Q: What surface of the target, a head decoration protein from Alphaproteobacteria, does this minibinder cover?

A: It covers a target helix and the loops and strand residues around it, mainly with its own first two helices. All structures and binding outcomes here are computed predictions, and none comes from a measurement.

Q: The target sequence is: MPVLTQPPSMGDALKYELNPNYTRETVTLAEGTEYPAGAVLGRITVSGHYTFASHGGSDGAELAAGILLYPVDTRLAEATGILLARGPAILSRDALFYDGSIDDAAKIALKHTELTALGIVIRDSA

The starting binder, 91 residues long, is: SRYKAILLHRFLLNAARVAKEDPEALKEYMEEFREQIPDTVELADKLVEKYGVSEKEFFDVLGRHVEELAPYRPNSLEEVDEFVKRVLEER

Structure prediction before any mutation:
């Protein structure tokens, strides 16, 4: 039986960040789920709220827009979170969590491309 | 397409900020981006070639226009080209 493991915390996973005042934003996370640190998020155009970035949607969240730095629980109500919204920053690949729609290597690679264009570089653990 | 324009705009803004805030790091960041997002960087390289400037001068100019570039939301590659043309002509 496979053993489920949790990824590393964001503390060690965020390897470099030029200027937190520039790279981070306080955002509103959409109600309905728990978001771990390392969640890859997109922005819903209509509400401006963030949720797990998806594959194949059309509400705006199909485009990865940042990575959540601290866990946030929105099961009962929307809540604020701290988003790594842009680089220059370097993160560990192992620290990231994806929506269930992002379920193969090609879909993950698309999210990495979208994040890398923001200057958020994703590397293997070093 | 609009997707490519969004990625190009994201890259241009990031590289422009690096050029403005840490110009000595720009070369290293460009090497990383060429490896990881080569299609996007290629689009930027074509703009550099089209307008006859060095890569350094290109991003130095964009770095001076970061406040205008940051809220900019292109819908096409042509719109990005038009923005780049305008700011390079104003340098």
């Amino acid at each position: 039986m496979p053993v489920l493991t949790q990824p590393p915390s964001m503390g060690d996973a965020l390897k470099y960040e030029l200027n937190p005042n520039y790279t981070r934003e306080t955002v509103t996370l959409a109600e309905g789920t728990e978001y771990p640190a390392g969640a890859v998020l997109g922005r819903i155009t209509v509400s401006g709220h963030y949720t797990f970035a998806s594959h194949g949607g059309s509400d705006g969240a199909e485009l990865a827009a940042g990575i959540l730095l601290y866990p946030v629980d929105t099961r009962l109500a929307e809540a604020t979170g701290i988003l790594l919204a842009r680089g220059p920053a370097i993160l560990s690949r192992d620290a990231l969590f994806y929506d269930g729609s992002i379920d193969d290597a090609a879909k993950i690679a698309l999210k990495h491309t979208e994040l890398t264009a923001l200057g958020i570089v994703i590397r293997d653990s070093a | 397409s609009r997707y490519k324009a969004i990625l190009l705009h994201r890259f241009l803004l990031n590289a422009a900020r690096v050029a403005k805030e840490d110009p000595e790091a720009l070369k290293e960041y460009m090497e990383e981006f060429r490896e990881q997002i080569p299609d996007t960087v290629e689009l930027a390289d074509k703009l550099v070639e089209k307008y006859g400037v060095s890569e350094k001068e290109f991003f130095d100019v964009l770095g001076r226009h970061v406040e205008e570039l940051a809220p900019y939301r292109p819908n096409s590659l042509e719109e990005v080209d038009e923005f780049v043309k305008r700011v390079l002509e104003e340098r």

How do they meet?

A: From the binder's first helix, Tyr3, Ile6, Leu7 and Arg10 cover a patch formed by target Leu63, Glu114, Ala117 and Leu118. Further along, binder Asn14 meets target Leu118 and Gly119, and binder Arg17 reaches target Tyr22. The second helix and the loop after it face target Pro88, Thr116 and their neighbours, with a salt bridge from binder Glu32 to target Arg123. Each mutation is made in the binder and compared with the baseline, the best design so far.

Q: Would Tyr3Arg likely compromise the binder's hold on the target?

A: Yes, the predicted hold weakens, so the starting design remains the baseline. Tyr3 lies against target Leu63 and Glu114 and hydrogen-bonds to the latter. Arginine keeps both neighbours and makes a salt bridge with Glu114, while binder Arg2 gains one with target Glu62. However, binder Arg10 loses target Leu63, and binder Asn14 loses target Leu118 and Gly119. The new charge pairs may not repay that looser fit along the helix.

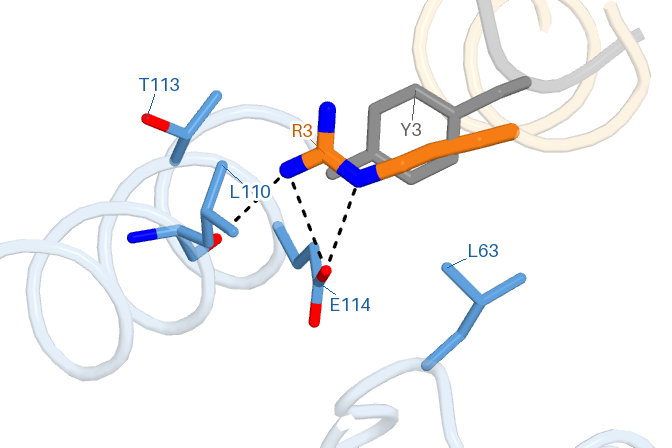
Tyr3Arg, with the old side chain in gray, the new one in orange, and target Leu63, Leu110, Thr113 and Glu114 in blue. Only one of the repeated predictions is pictured each time, with dashes for its possible hydrogen bonds; a bond that most other predictions lack is treated as absent in the text.

Q: Does Tyr29His make the binder stickier?

A: Yes, it is predicted to be much stickier, and this design becomes the baseline. Either ring, projecting from the second helix, rests on target Pro88. Elsewhere, binder Arg10 parts from target Leu63, binder Asn14 parts from target Gly119, and binder Arg17 loses its hydrogen bond to target Tyr22. A smaller ring may fit more easily beside the proline, but the contacts do not explain so large a gain.

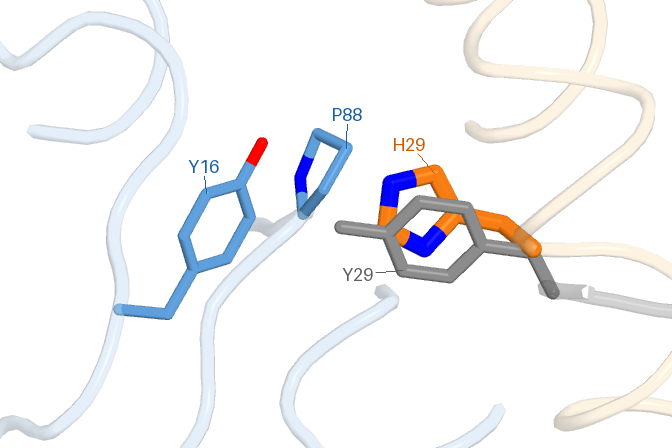
Tyr29His beside target Tyr16 and Pro88.

Q: Is binding diminished in the Asp22Phe variant?

A: No, predicted binding is greatly enhanced, and Phe22 joins His29 in the baseline. This position is in the loop between the binder's first two helices. Aspartate only grazes target Leu18, whereas phenylalanine settles against target Leu18, Asn19 and Tyr22. Binder Asn14 also gains hydrogen bonds to target Tyr22 and the backbone of target Gly87 and Leu118. An aromatic ring plausibly suits this partly nonpolar patch better than a carboxylate, which is costly to remove from water.

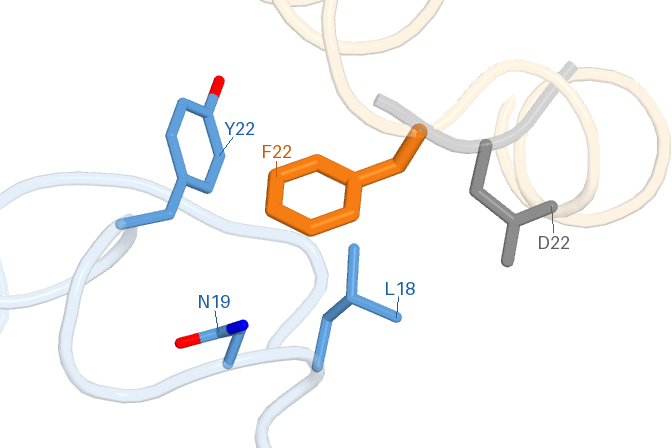
Asp22Phe with target Leu18, Asn19 and Tyr22.

Q: Would Phe22Met be likely to loosen the hold?

A: Yes, the modelled hold is far weaker, so Phe22 stays. Methionine keeps contact with target Leu18 but gives up Asn19 and Tyr22, and the hydrogen bonds that binder Asn14 gains with Phe22 disappear. Hydrophobic character alone seems insufficient, perhaps because a flexible chain cannot cover the patch as a broad, rigid ring does.

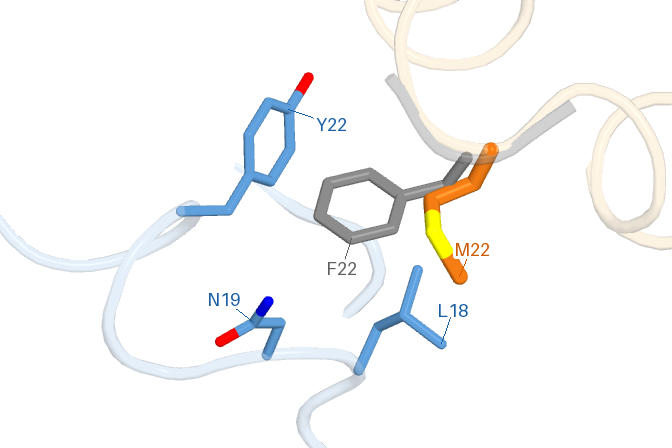
Phe22Met with target Leu18, Asn19 and Tyr22.

Q: Does Tyr3His give a stickier binder?

A: No, it is predicted to be about equally sticky, and the baseline keeps Tyr3. Histidine preserves the contact and hydrogen bond with target Glu114 while trading target Leu63 for Leu110. Exchanging one leucine neighbour for another appears to be an even trade.

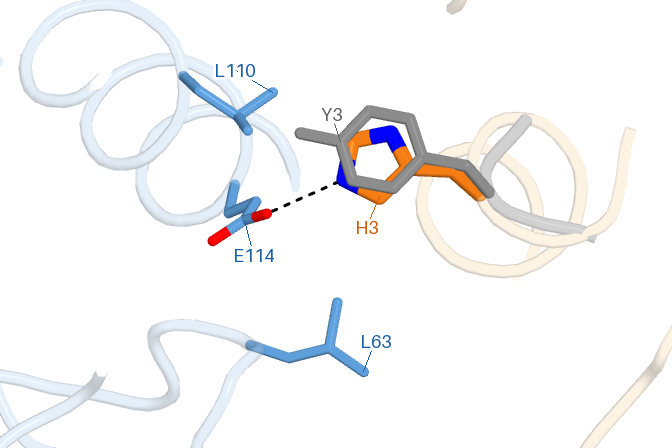
Tyr3His among target Leu63, Leu110 and Glu114.

Q: Is binding diminished with Phe33Met?

A: No, computed binding is enhanced, and Met33 is carried forward. In the baseline, this second-helix phenylalanine touches target Ala117 and Gly119; methionine touches Thr116 and Gly119 instead. Its flexible, nonpolar chain may follow the surface at the end of the target helix more closely, although that small shift in contacts does not establish the cause.

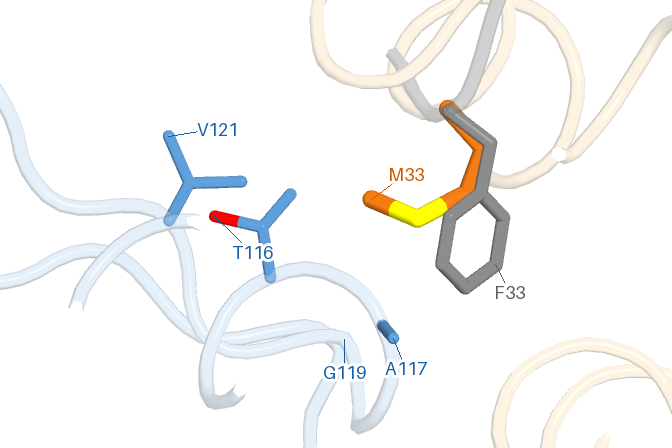
Phe33Met near target Thr116, Ala117, Gly119 and Val121.

Q: Would Arg17Met compromise the hold?

A: That is unlikely; the predicted hold stays about the same, and Arg17 remains. From the first helix, arginine leans on target Tyr22 but also sits near the positive charge of target Arg86. Methionine keeps the tyrosine contact and removes the pairing of like charges, while binder Leu7 loses target Thr113. Either the repulsion is mild, or that loss may offset the relief.

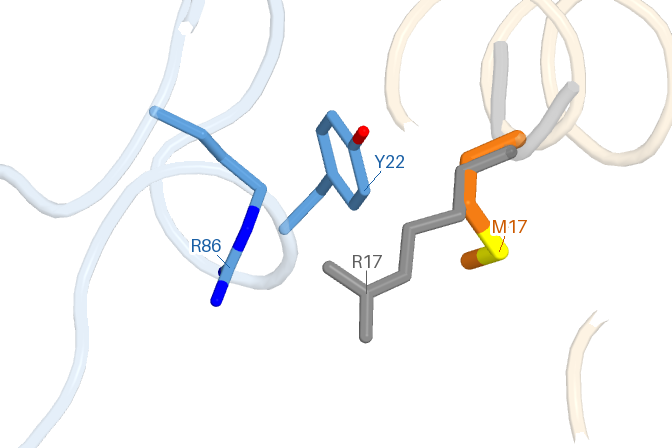
Arg17Met beside target Tyr22 and Arg86.

Q: Does Asn14Gln make it stickier?

A: No, about equally sticky in the prediction, so Asn14 stays. The longer amide still hydrogen-bonds to target Tyr22 and the backbone of target Gly87. The bond to the backbone of target Leu118 becomes a simple contact, and binder Leu7 loses target Ala117. Either amide seems able to serve this polar spot.

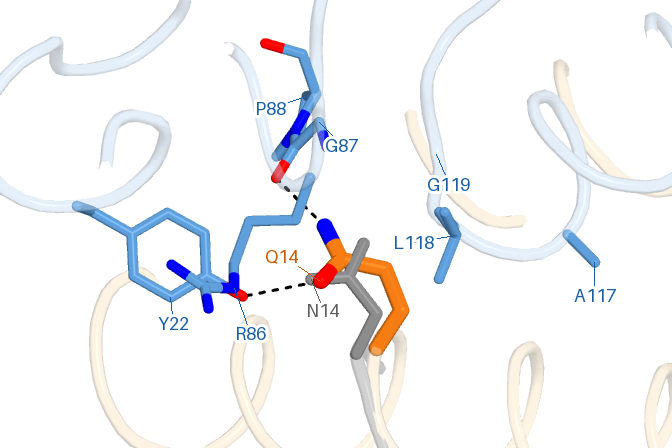
Asn14Gln with nearby target residues, including Tyr22, Gly87 and Leu118.

Q: Is binding diminished in the Ala25Val design?

A: No, it is expected to be essentially unchanged, and the baseline keeps Ala25. Both alanine and valine reach target Leu18 from the second helix. The extra bulk finds no new partner, which may be why it adds nothing evident.

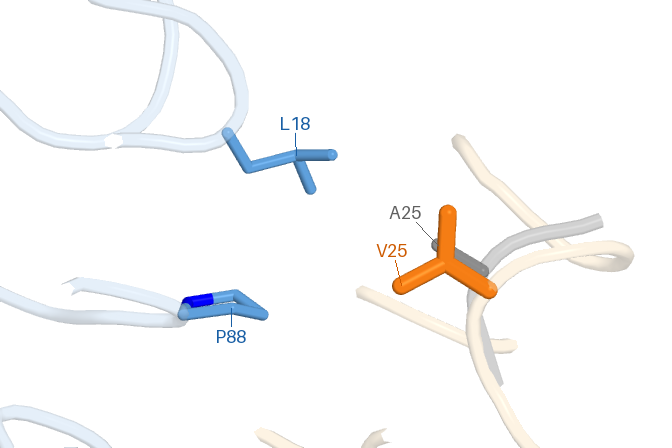
Ala25Val near target Leu18 and Pro88.

Q: Would Tyr3Phe weaken the hold?

A: Probably not; the computed hold is much the same, and Tyr3 is retained. In the current baseline, tyrosine contacts target Leu63, Leu110 and Glu114. Phenylalanine does too, but lacks the hydroxyl that hydrogen-bonds to Glu114. That bond apparently contributes little, perhaps because water can satisfy the same groups.

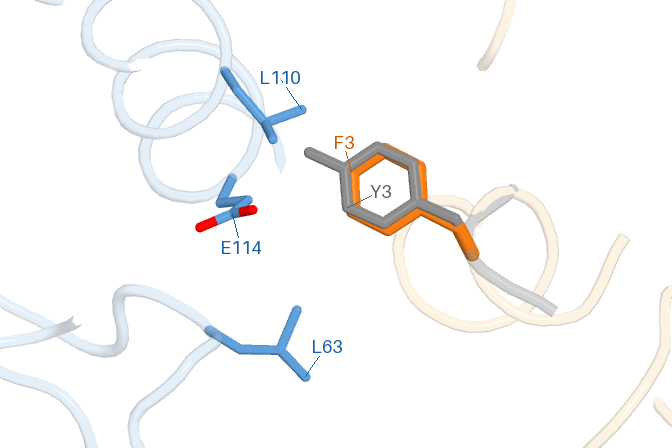
Tyr3Phe among target Leu63, Leu110 and Glu114.

Q: Does Tyr3Leu make the binder stickier?

A: No, its predicted stickiness is about equal, and the baseline stands. Leucine loses the hydrogen bond and only brushes target Leu63, Leu110 and Glu114. Even close contact therefore looks dispensable here, which suggests that arginine's poorer result comes from its charge or its effect on other contacts, rather than from losing the ring.

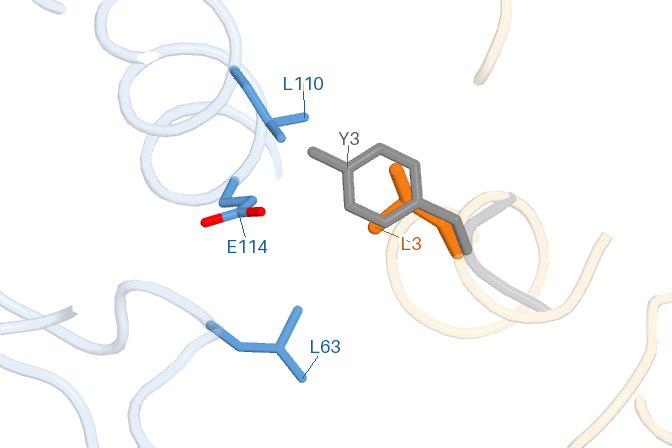
Tyr3Leu among target Leu63, Leu110 and Glu114.

Q: Is binding diminished by Ile6Pro?

A: Yes, predicted binding is diminished, so Ile6 stays. Isoleucine sits against target Leu63, which proline scarcely reaches, and binder Leu7 loses target Thr113. Proline also lacks the backbone amide hydrogen that a helix uses for its internal bonds, so it may distort the first helix as well as thinning a nonpolar contact.

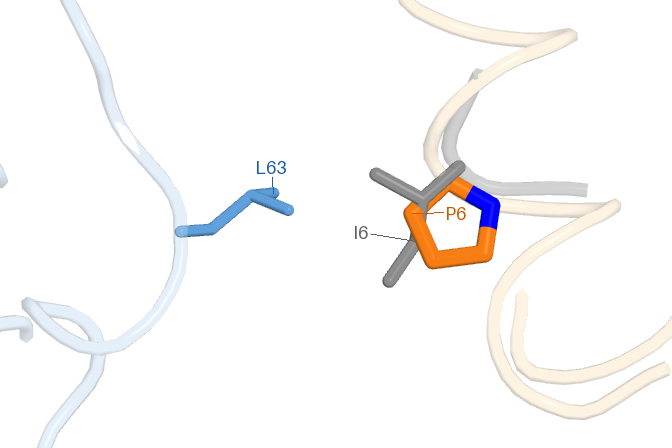
Ile6Pro beside target Leu63.

Q: Would Ile37Leu likely compromise the hold?

A: No, the modelled hold is about the same, and Ile37 remains. From the loop after the second helix, either isomer touches target Thr116 and Ala117. Binder Met33 and Gln36 both lose contact with target Thr116, with no evident cost. That argues against crediting the benefit of Met33 to this threonine contact alone.

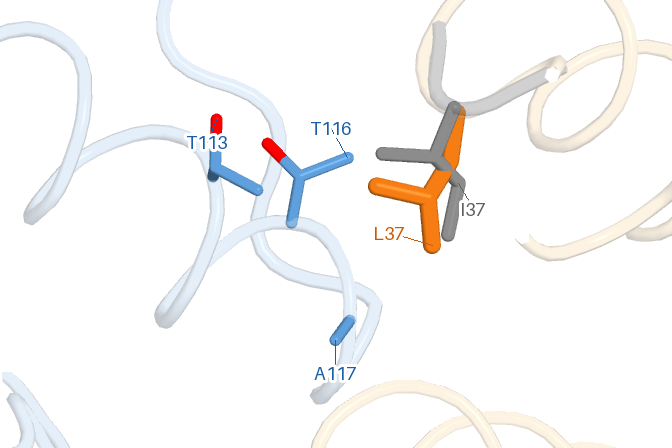
Ile37Leu with target Thr113, Thr116 and Ala117.

Q: Does Phe22Gln make for a stickier design?

A: No, it is predicted to be less sticky, and Phe22 is kept. Like methionine, glutamine retains target Leu18 but loses target Asn19 and Tyr22. New contacts from binder Asn14 to target Leu118 and from binder Arg17 to target Arg86 do not compensate. Asn14 keeps its hydrogen bonds this time, suggesting that the ring's coverage matters in itself.

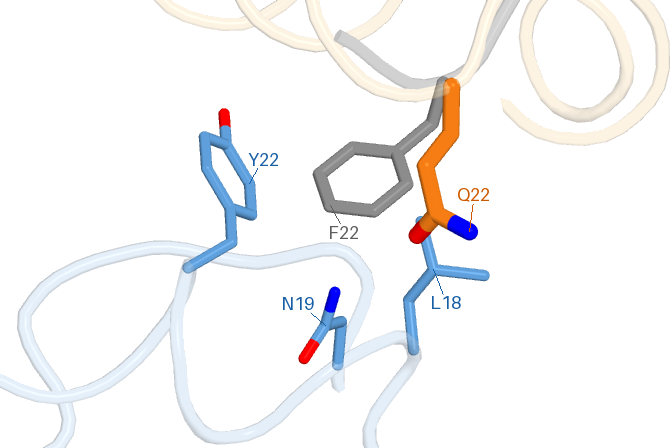
Phe22Gln with target Leu18, Asn19 and Tyr22.

Q: Is binding diminished in the Arg10Asn variant?

A: No, computed binding is about level, and the baseline keeps Arg10. Arginine extends from the first helix to hydrogen-bond with the backbone of target Ala64 and Glu114. The shorter asparagine loses those bonds but still lies against target Ala117 and Leu118, and binder Asn14 gains contact with Leu118. The bonds may be worth little, or the added contact may make up for them.

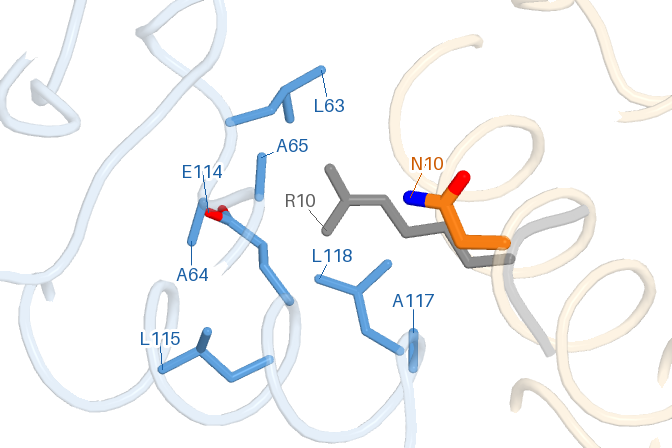
Arg10Asn with nearby target residues, including Ala64, Glu114, Ala117 and Leu118.

Q: Would Ile37Val loosen the hold?

A: Probably not; the predicted hold is about unchanged, so Ile37 stays. Valine, one carbon smaller, keeps target Thr116 but no longer reaches Ala117. Binder Leu7 also loses target Thr113, and binder Met33 loses target Thr116. This loop position seems to tolerate modest changes in aliphatic size and shape.

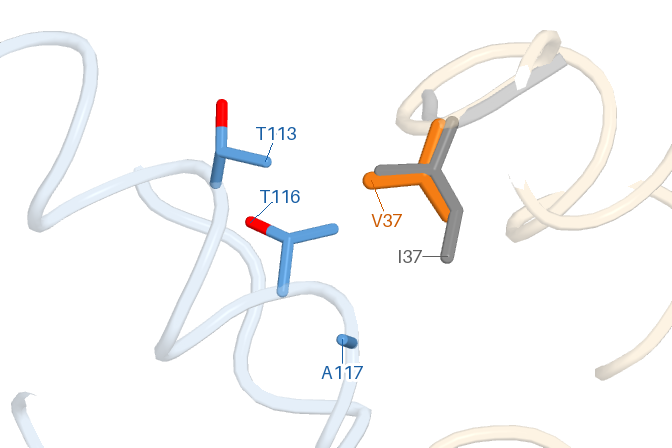
Ile37Val with target Thr113, Thr116 and Ala117.

Q: Which design ranks best overall?

A: The one carrying Asp22Phe, Tyr29His and Phe33Met. Its predicted binding is far better than that of the starting design, and its interface is modelled with confidence.

Its sequence is: SRYKAILLHRFLLNAARVAKEFPEALKEHMEEMREQIPDTVELADKLVEKYGVSEKEFFDVLGRHVEELAPYRPNSLEEVDEFVKRVLEER

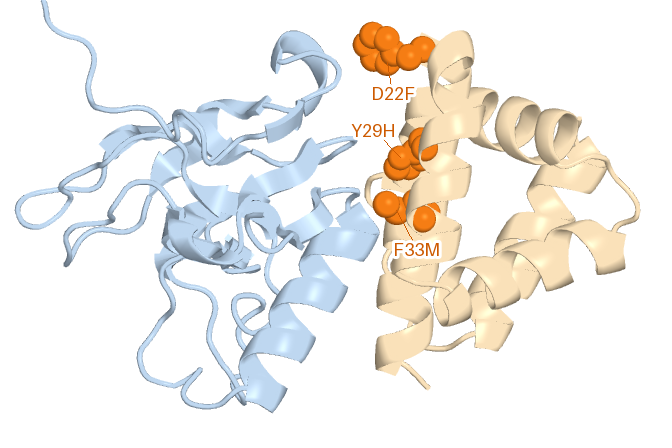
The whole final complex, with the target in pale blue, the binder in pale orange, and the side chains from Asp22Phe, Tyr29His and Phe33Met as orange spheres.

Q: What does this target want from a binder?

A: The predictions most strongly favor phenylalanine at binder position 22, covering target Leu18, Asn19 and Tyr22, and histidine over tyrosine at position 29, against target Pro88. They also favor flexible methionine over phenylalanine at position 33, beside target Gly119. These preferences appear alongside a first helix that puts isoleucine at position 6 against target Leu63 and an amide at position 14 within hydrogen-bonding reach of target Tyr22 and Gly87.

Other binder positions look more forgiving when changed singly. Position 3 accepts tyrosine, histidine, phenylalanine or leucine, and position 37 accepts isoleucine, leucine or valine. Asparagine at 10, methionine at 17 and valine at 25 make little difference. The predictions disfavor aspartate, methionine or glutamine at 22, proline at 6, and arginine at 3, despite its salt bridge. On the whole, they favor side chains whose shape suits this surface over added charge pairs.